The surface this nanobody covers is mostly helical, a patch of aromatic and aliphatic side chains bordered by lysines and glutamates. It belongs to a UPF0033 domain-containing protein from Nitrososphaerota. All structures and binding effects described here come from computation, and none has been measured.

The target's sequence is MKIDLSKQSNIKTLDLKGQICPWPVIFTMKELQKMNDGDILKVTIDHLPSTLNIPAAASKEGNEVVSSTEIGDGVFQIEIKHNII

The starting binder's sequence is DVQLVESGGGLVQPGGSLRLSCAASGFTISDDFTGWFRQAPGKEREFIGTIMGERGTTWYAVSEKGRFTISRDNSKNTLYLQMNSLRPEDTAVYYCARIDEYSPGRFTEYWGQGTLVTVSS

Folding the sequences together gives this model.
Amino acid sequence: MKIDLSKQSNIKTLDLKGQICPWPVIFTMKELQKMNDGDILKVTIDHLPSTLNIPAAASKEGNEVVSSTEIGDGVFQIEIKHNII
Amino acid sequence: DVQLVESGGGLVQPGGSLRLSCAASGFTISDDFTGWFRQAPGKEREFIGTIMGERGTTWYAVSEKGRFTISRDNSKNTLYLQMNSLRPEDTAVYYCARIDEYSPGRFTEYWGQGTLVTVSS
Repeated sequence: MKIDLSKQSNIKTLDLKGQICPWPVIFTMKELQKMNDGDILKVTIDHLPSTLNIPAAASKEGNEVVSSTEIGDGVFQIEIKHNII
Repeated sequence: DVQLVESGGGLVQPGGSLRLSCAASGFTISDDFTGWFRQAPGKEREFIGTIMGERGTTWYAVSEKGRFTISRDNSKNTLYLQMNSLRPEDTAVYYCARIDEYSPGRFTEYWGQGTLVTVSS
């Protein structure tokens, strides 16, 4: 499994605090489009509806939503693995 | 060099259907995110939906409630908006847009001129 360590997932971050519908979804999906299979995107938002809309859109494209957690003060971090399934 | 030209607007009765077209030049629509917005008199521009990248996955604002369908014809570099079950509140100028970067203001450099849809009861 970890025998070939030459292939590691990249982790990217995307700060979308202050953005409201539809921009958190749109910009998350644009960033995922640029990523390689298996890369991880960590998205930070403070717009509560995006905690549902981002996972829904990402899953529709075949990506895996790894986590969605509140990290304090109404700020959420959504972790998405870019998949080609 | 990027240009978007909307067409197909007009007067339609409530319950009717209309298909809008957006001819794009200066970029390839399948390489990018493109979408539709509208602006009713006295209101801010409202997002309708987008068609995303090479896969062509669509995402719609909840407010359209399944009445609108975005599609494209990559061979004609043209984006479409099929609107069904039209209501008077759908009266607006409809714009297609290239959605380029994170800043919403930046995509205004990639708007079309708009096409007017009037739904008259």

Residues are numbered sequentially along each chain, without an antibody numbering scheme. At the outset, the binder's framework residues Phe37 and Phe47 join Ile99 and Phe107 of CDR3 in covering target Pro22, Trp23 and Ile26, while CDR2 reaches target Lys60 and Glu61. Each candidate is made from, and compared with, the best binder so far, called the template.

Do F33Y, T57R, Y102V and S103I together push affinity up or down? Far down, the prediction says. In the template, Phe33 rests against target Met29, Lys30 and Gln33, and Thr57 hydrogen-bonds to target Glu61. An added hydroxyl or a long arginine might fit these sites poorly, but the candidate has no reliable modelled position, so the cause stays open.

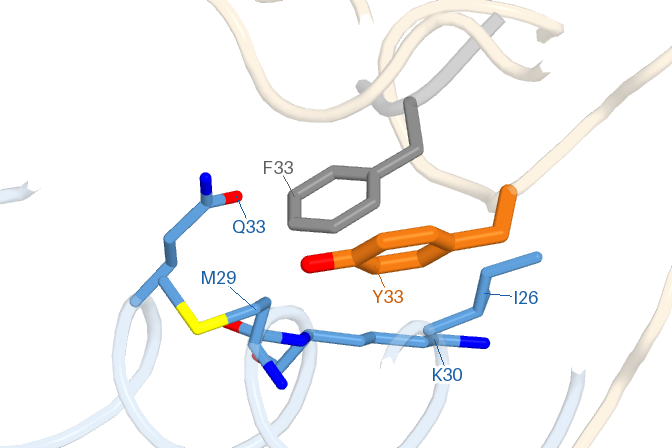
F33Y is shown near target Ile26, Met29, Lys30 and Gln33, with the old side chain gray, the new one orange and target residues blue. In every panel, a dashed line is a polar contact in that particular model; only those that persist from model to model count as bonds in the text.

Can you tell me whether F33D with Y102V improves or worsens binding? It is predicted to worsen it. Aspartate puts a charge where a ring meets target Met29, and valine has less reach than the tyrosine touching target Leu14 and Phe27. Either could cost nonpolar contact, though no dependable complex emerges to confirm this.

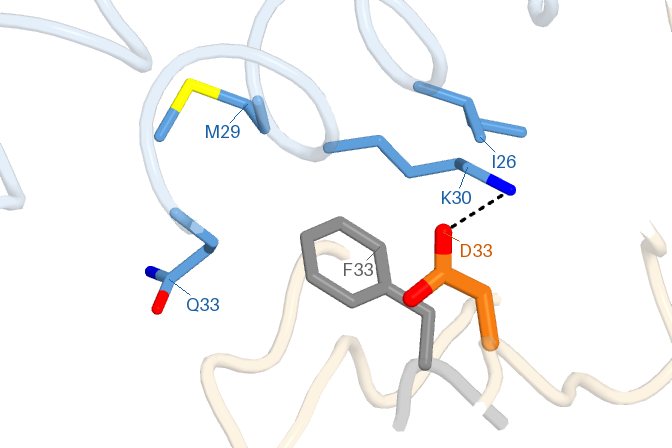
F33D is shown with target Ile26, Met29, Lys30 and Gln33.

If we introduce T58Y, I99Y, E101S and S103N, should the binder improve? No, expect a decline. Template residues Thr58 and Ile99 make backbone hydrogen bonds to target Lys60 and Lys30 respectively, and Ile99 also lies against target Ile26. Bulky tyrosines could disturb these close approaches, but the new contacts are uncertain.

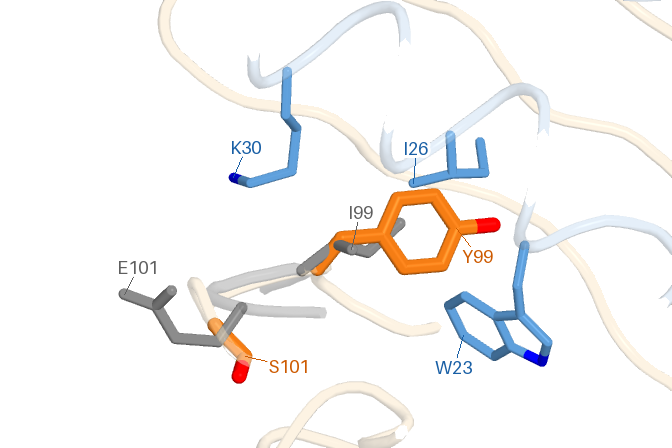
I99Y and E101S appear with target Trp23, Ile26 and Lys30.

How would you rate D32E, T57S, Y102P and S103A? Neutral, most likely, on the computed evidence. The binder's Glu32 lacks the salt bridge that aspartate makes to target Lys30. Its Ser57 keeps the hydrogen bond to target Glu61, and its Pro102 touches target Phe27 while giving up Leu14. The salt bridge and tyrosine ring seem dispensable in this combination.

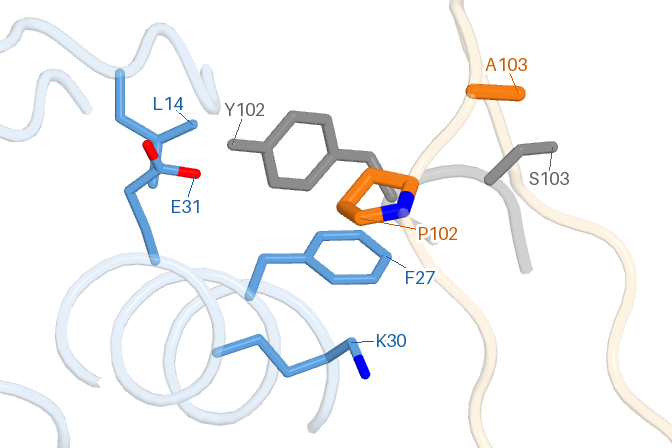
Y102P and S103A appear with target Leu14, Phe27, Lys30 and Glu31.

In short, what is the expected effect of just T57S and Y102P? Essentially none. Serine retains threonine's hydroxyl and the bond to target Glu61, while proline's ring offers target Phe27 a small nonpolar face. Comparison with the previous candidate suggests that D32E and S103A together add little there.

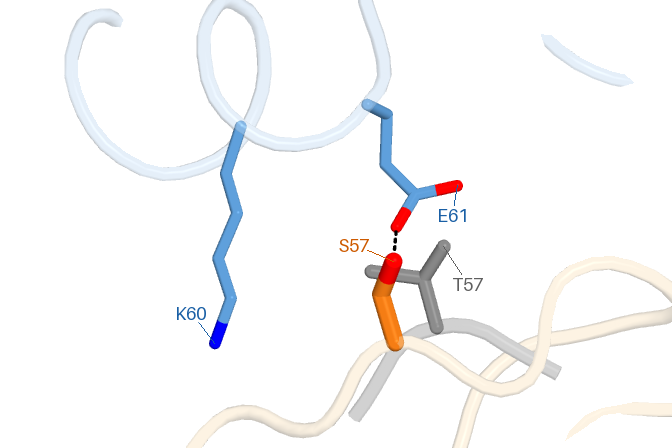
T57S is shown with target Lys60 and Glu61.

Is binding gained or reduced with F33L and G53D? Neither; predicted binding holds about steady. The binder shifts, and its Leu33 meets target Ile26 in place of Met29, Lys30 and Gln33. The salt bridge to target Lys30 and a hydrogen bond to Glu61 disappear, but new CDR3 contacts with target Asp15, Gln19 and Phe27 may compensate.

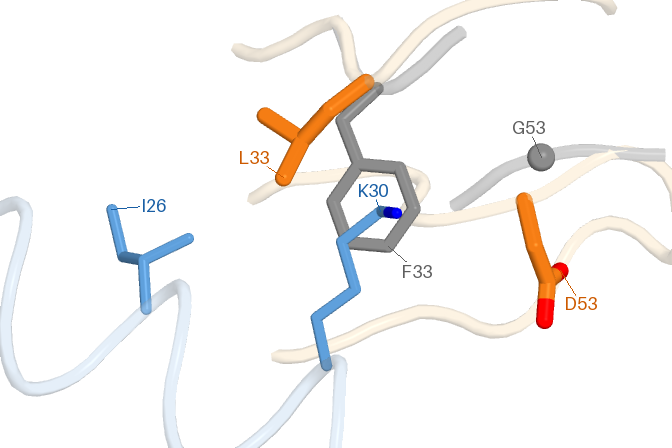
F33L and G53D appear with target Ile26 and Lys30, the old binder laid onto the new pose.

Which way, in your opinion, do D32N, R55Q, S103T and P104G move affinity? Down, as modelled. Neutral amides replace the binder's charged partners for target Lys30 and Glu61, and glycine may loosen CDR3 where proline restrains it. Both explanations are plausible, but the candidate cannot be placed firmly enough to choose.

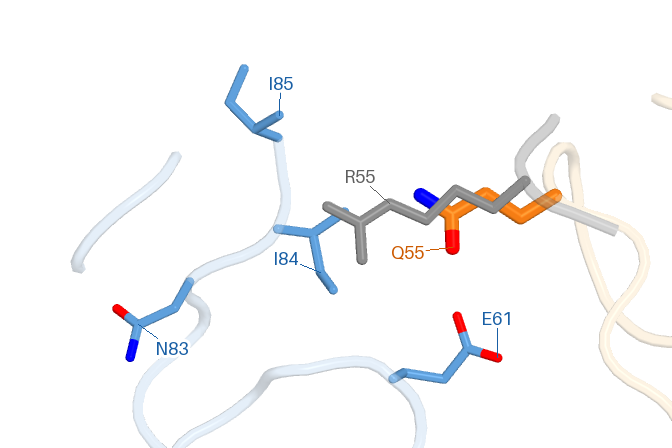
R55Q is shown with target Glu61, Asn83, Ile84 and Ile85.

Does G53S with T57S improve or worsen binding to the target? Neither; the prediction looks neutral. Binder Ser53 only grazes target Gln33, as glycine does, and Ser57 again bonds to target Glu61. Binder Met52 gains contact with that glutamate while binder Tyr102 leaves target Phe27, perhaps an even trade.

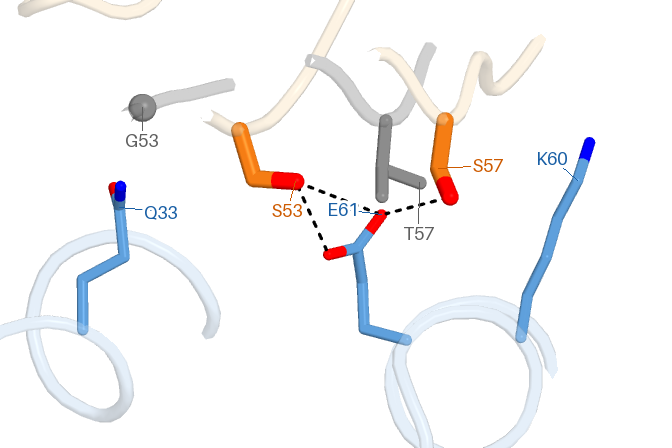
T57S and G53S appear with target Gln33, Lys60 and Glu61.

Should we expect a better binder from M52N and T57H? No, a decline is expected. The template's Met52 lies against target Met29, a nonpolar pairing that the shorter, polar asparagine is ill suited to keep. Histidine may also be too large for threonine's place beside target Lys60 and Glu61. Without a trustworthy bound structure, both remain inferences.

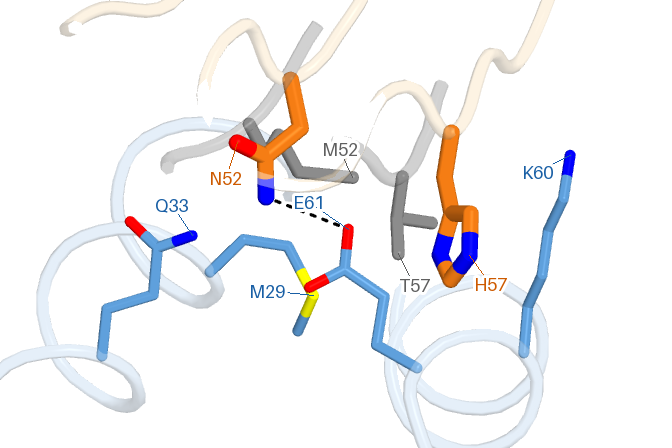
T57H and M52N appear with target Met29, Gln33, Lys60 and Glu61.

How do R55F and W59Y rate as a modification? Probably neutral, by the prediction. Binder Phe55 cannot form arginine's salt bridge, yet it leans on target Glu61 and makes a backbone hydrogen bond there. Binder Tyr59 keeps target Val25 and Asn53 and exchanges Ala56 for Pro22, suggesting that another aromatic ring can stand in for tryptophan.

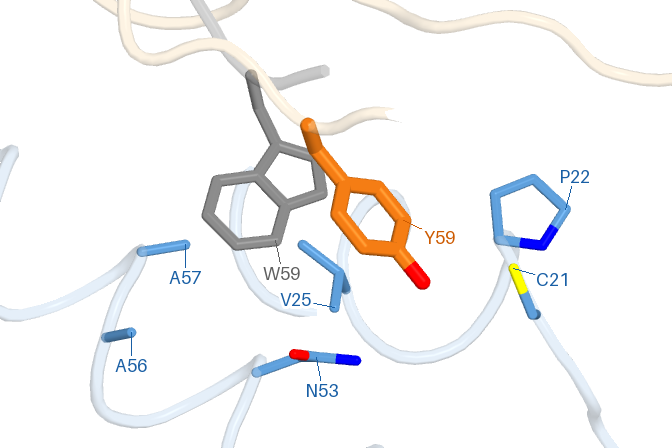
W59Y is shown among target Cys21, Pro22, Val25, Asn53, Ala56 and Ala57.

Briefly, what should Y102P and F107P do to binding? They are expected to have little effect. Binder Pro102 still touches target Phe27, but Pro107 loses the phenylalanine's contact with target Trp23. A new contact between binder Glu101 and target Lys30 may offset that loss.

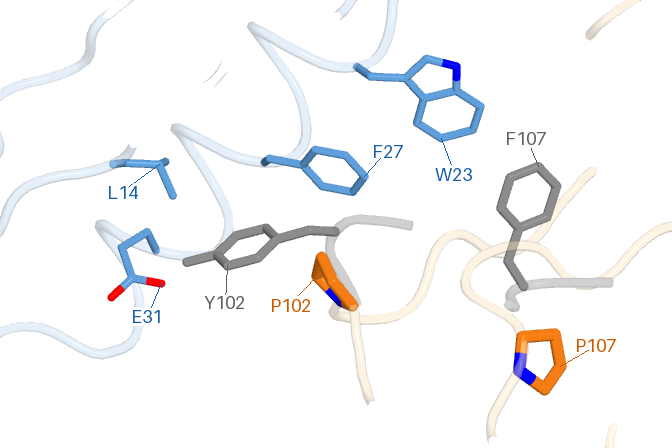
Y102P and F107P appear with target Leu14, Trp23, Phe27 and Glu31.

Do F33T, W59V, E101M and Y102V gain binding or reduce it? They reduce it sharply in the prediction. Aromatic side chains covering target Met29, Val25 and Phe27 all become short, branched ones. This plausibly leaves nonpolar surface uncovered, although no settled arrangement shows which loss matters.

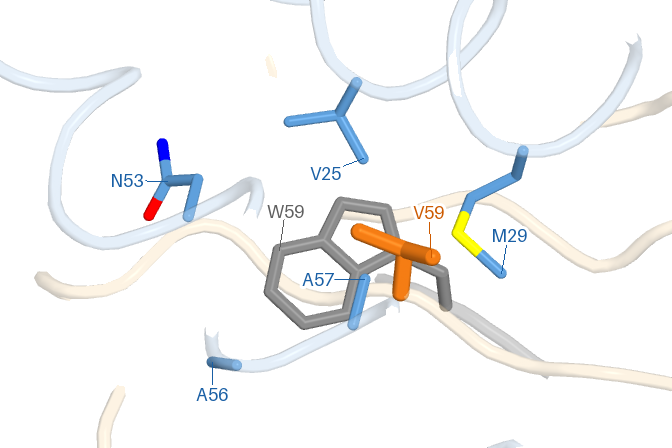
W59V is shown with target Val25, Met29, Asn53, Ala56 and Ala57.

Would you say R55S, T58S, Y102F and P104L raise or lower affinity? They lower the computed affinity. The new contacts are unclear, but serine at binder position 55 offers target Glu61 neither arginine's charge nor phenylalanine's broad face. That reading also fits the glutamine candidate, though none of these changes is tested alone.

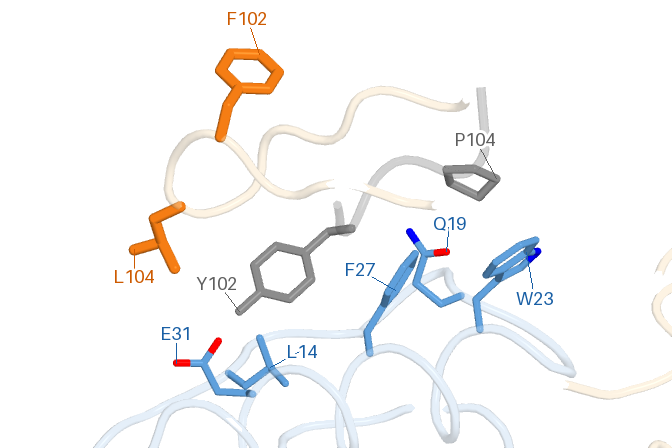
Y102F and P104L are laid onto the template's pose beside target Leu14, Gln19, Trp23, Phe27 and Glu31.

Can you say whether D32E with R106I improves or worsens binding? It improves predicted binding. The contacts at these positions do not explain why: binder Glu32 gives up the salt bridge to target Lys30, and position 106 has no lasting contact before or after. D32E also occurs in a neutral candidate, which hints at R106I without isolating it. Both changes enter the template.

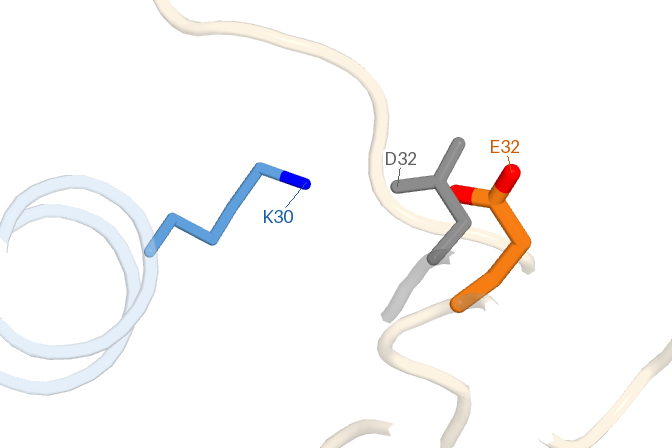
D32E is shown with target Lys30.

If we add T57S, F107M, T108K and E109L, should the binder improve? Yes, improvement is expected. Binder Met107 keeps phenylalanine's contacts with target Trp23 and Phe27, and Leu109 replaces a charged side chain against that same tryptophan, plausibly a better match for its ring. Binder Ser57 keeps the bond to target Glu61, and Lys108 makes no steady contact. Elsewhere, binder Tyr102 leaves target Leu16 and Phe27, while binder Glu101 settles against target Phe27 and Lys30, near the like charge of Glu31. All four changes carry forward.

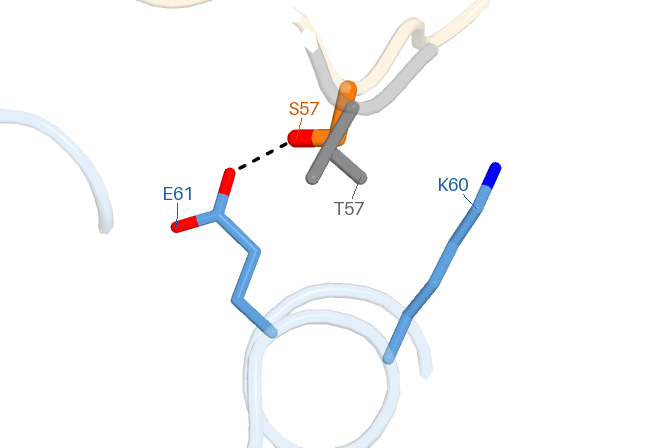
T57S appears beside target Lys60 and Glu61.

What rating would you give W59V with G105I? Very harmful, the prediction indicates. Binder Val59 still reaches target Val25 and Asn53 but loses Ala57, and Ile105 lacks glycine's backbone hydrogen bond to target Gln19. The binder shifts, parting its Phe37 from target Trp23 and its Phe47 from target Ile26. Both candidates carrying W59V fall steeply, which suggests that the site needs a large ring, though neither isolates the change.

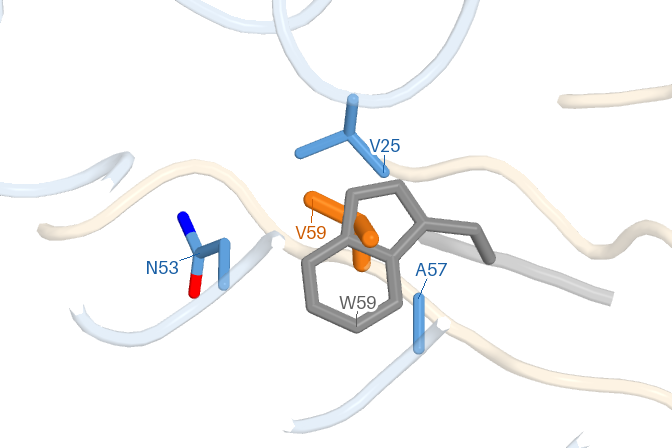
W59V is shown with target Val25, Asn53 and Ala57.

What effect is expected from I29V and Y102P? No meaningful one. Binder position 29 stays clear of the target, and in this template position 102 also lacks a steady partner with either side chain, so there is probably little to lose.

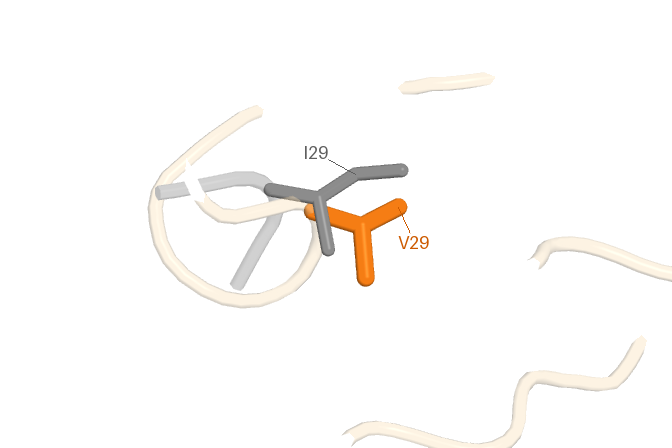
I29V is shown, with no target residue near enough to draw.

Is binding gained or reduced with S30G and E54R? Gained, according to the prediction. Binder Gly30 stays off the target, and Arg54 only brushes target Gln33, where glutamate has no steady contact. Binder Pro104 gains contact with target Glu31 as binder Glu101 leaves target Phe27. These small differences do not clearly explain the gain, which might reflect loop shape or charge. Both changes are kept.

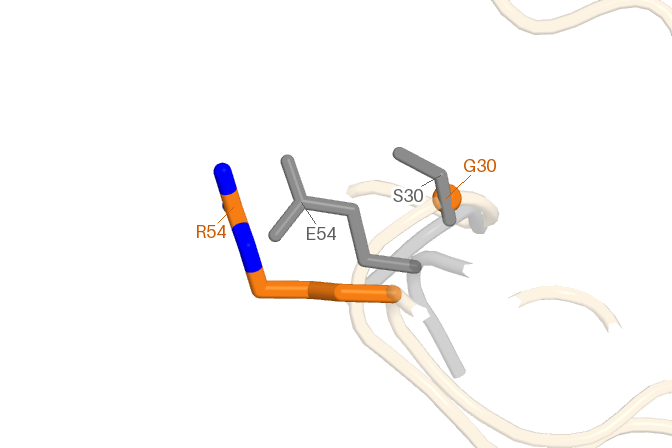
E54R and S30G are shown, with no target residue near enough to draw.

This candidate is the best overall, carrying S30G, D32E, E54R, T57S, R106I, F107M, T108K and E109L. Its predicted binding is far better than the starting binder's, with moderate confidence in the modelled interface.

Its sequence is DVQLVESGGGLVQPGGSLRLSCAASGFTIGDEFTGWFRQAPGKEREFIGTIMGRRGSTWYAVSEKGRFTISRDNSKNTLYLQMNSLRPEDTAVYYCARIDEYSPGIMKLYWGQGTLVTVSS

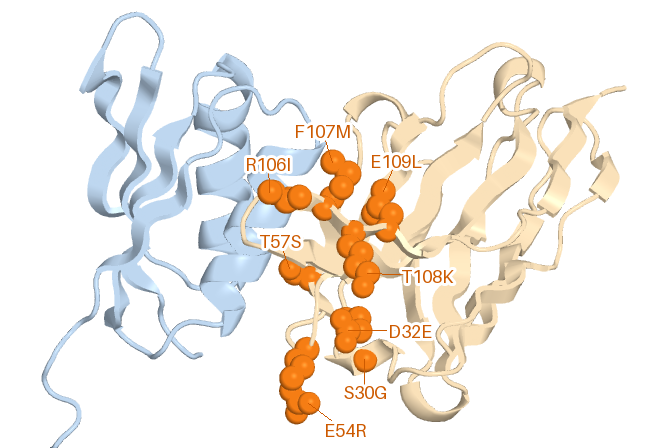
The whole final complex shows the target in pale blue, the binder in pale orange and the side chains that differ from the start as orange spheres.

The predictions favor a binder that lays nonpolar side chains along the target helix running through Pro22 and Met29. The binder's Phe37, Phe47, Ile99, Met107 and Leu109 together cover target Pro22, Trp23, Ile26 and Phe27, while its Phe33 and Met52 cover target Met29. Binder position 59 appears to want an aromatic ring against target Val25 and Asn53, and position 33 a hydrophobic side chain, with leucine tolerated in a shifted arrangement.

At the polar edge, the predictions favor a small hydroxyl side chain at binder position 57 and arginine or phenylalanine at 55, both facing target Glu61. The best design also retains backbone hydrogen bonds from its Thr58, Ile99 and Gly105 to target Lys60, Lys30 and Gln19 respectively. The salt bridge from binder position 32 seems unnecessary, and proline is tolerated at 102.

Because every change comes in company, the warnings are tentative. In the binder, the predictions argue against valine at 59 or 102, more polar side chains at 33 or 52, serine or glutamine at 55, and added bulk at 57, 58, 99 or 105.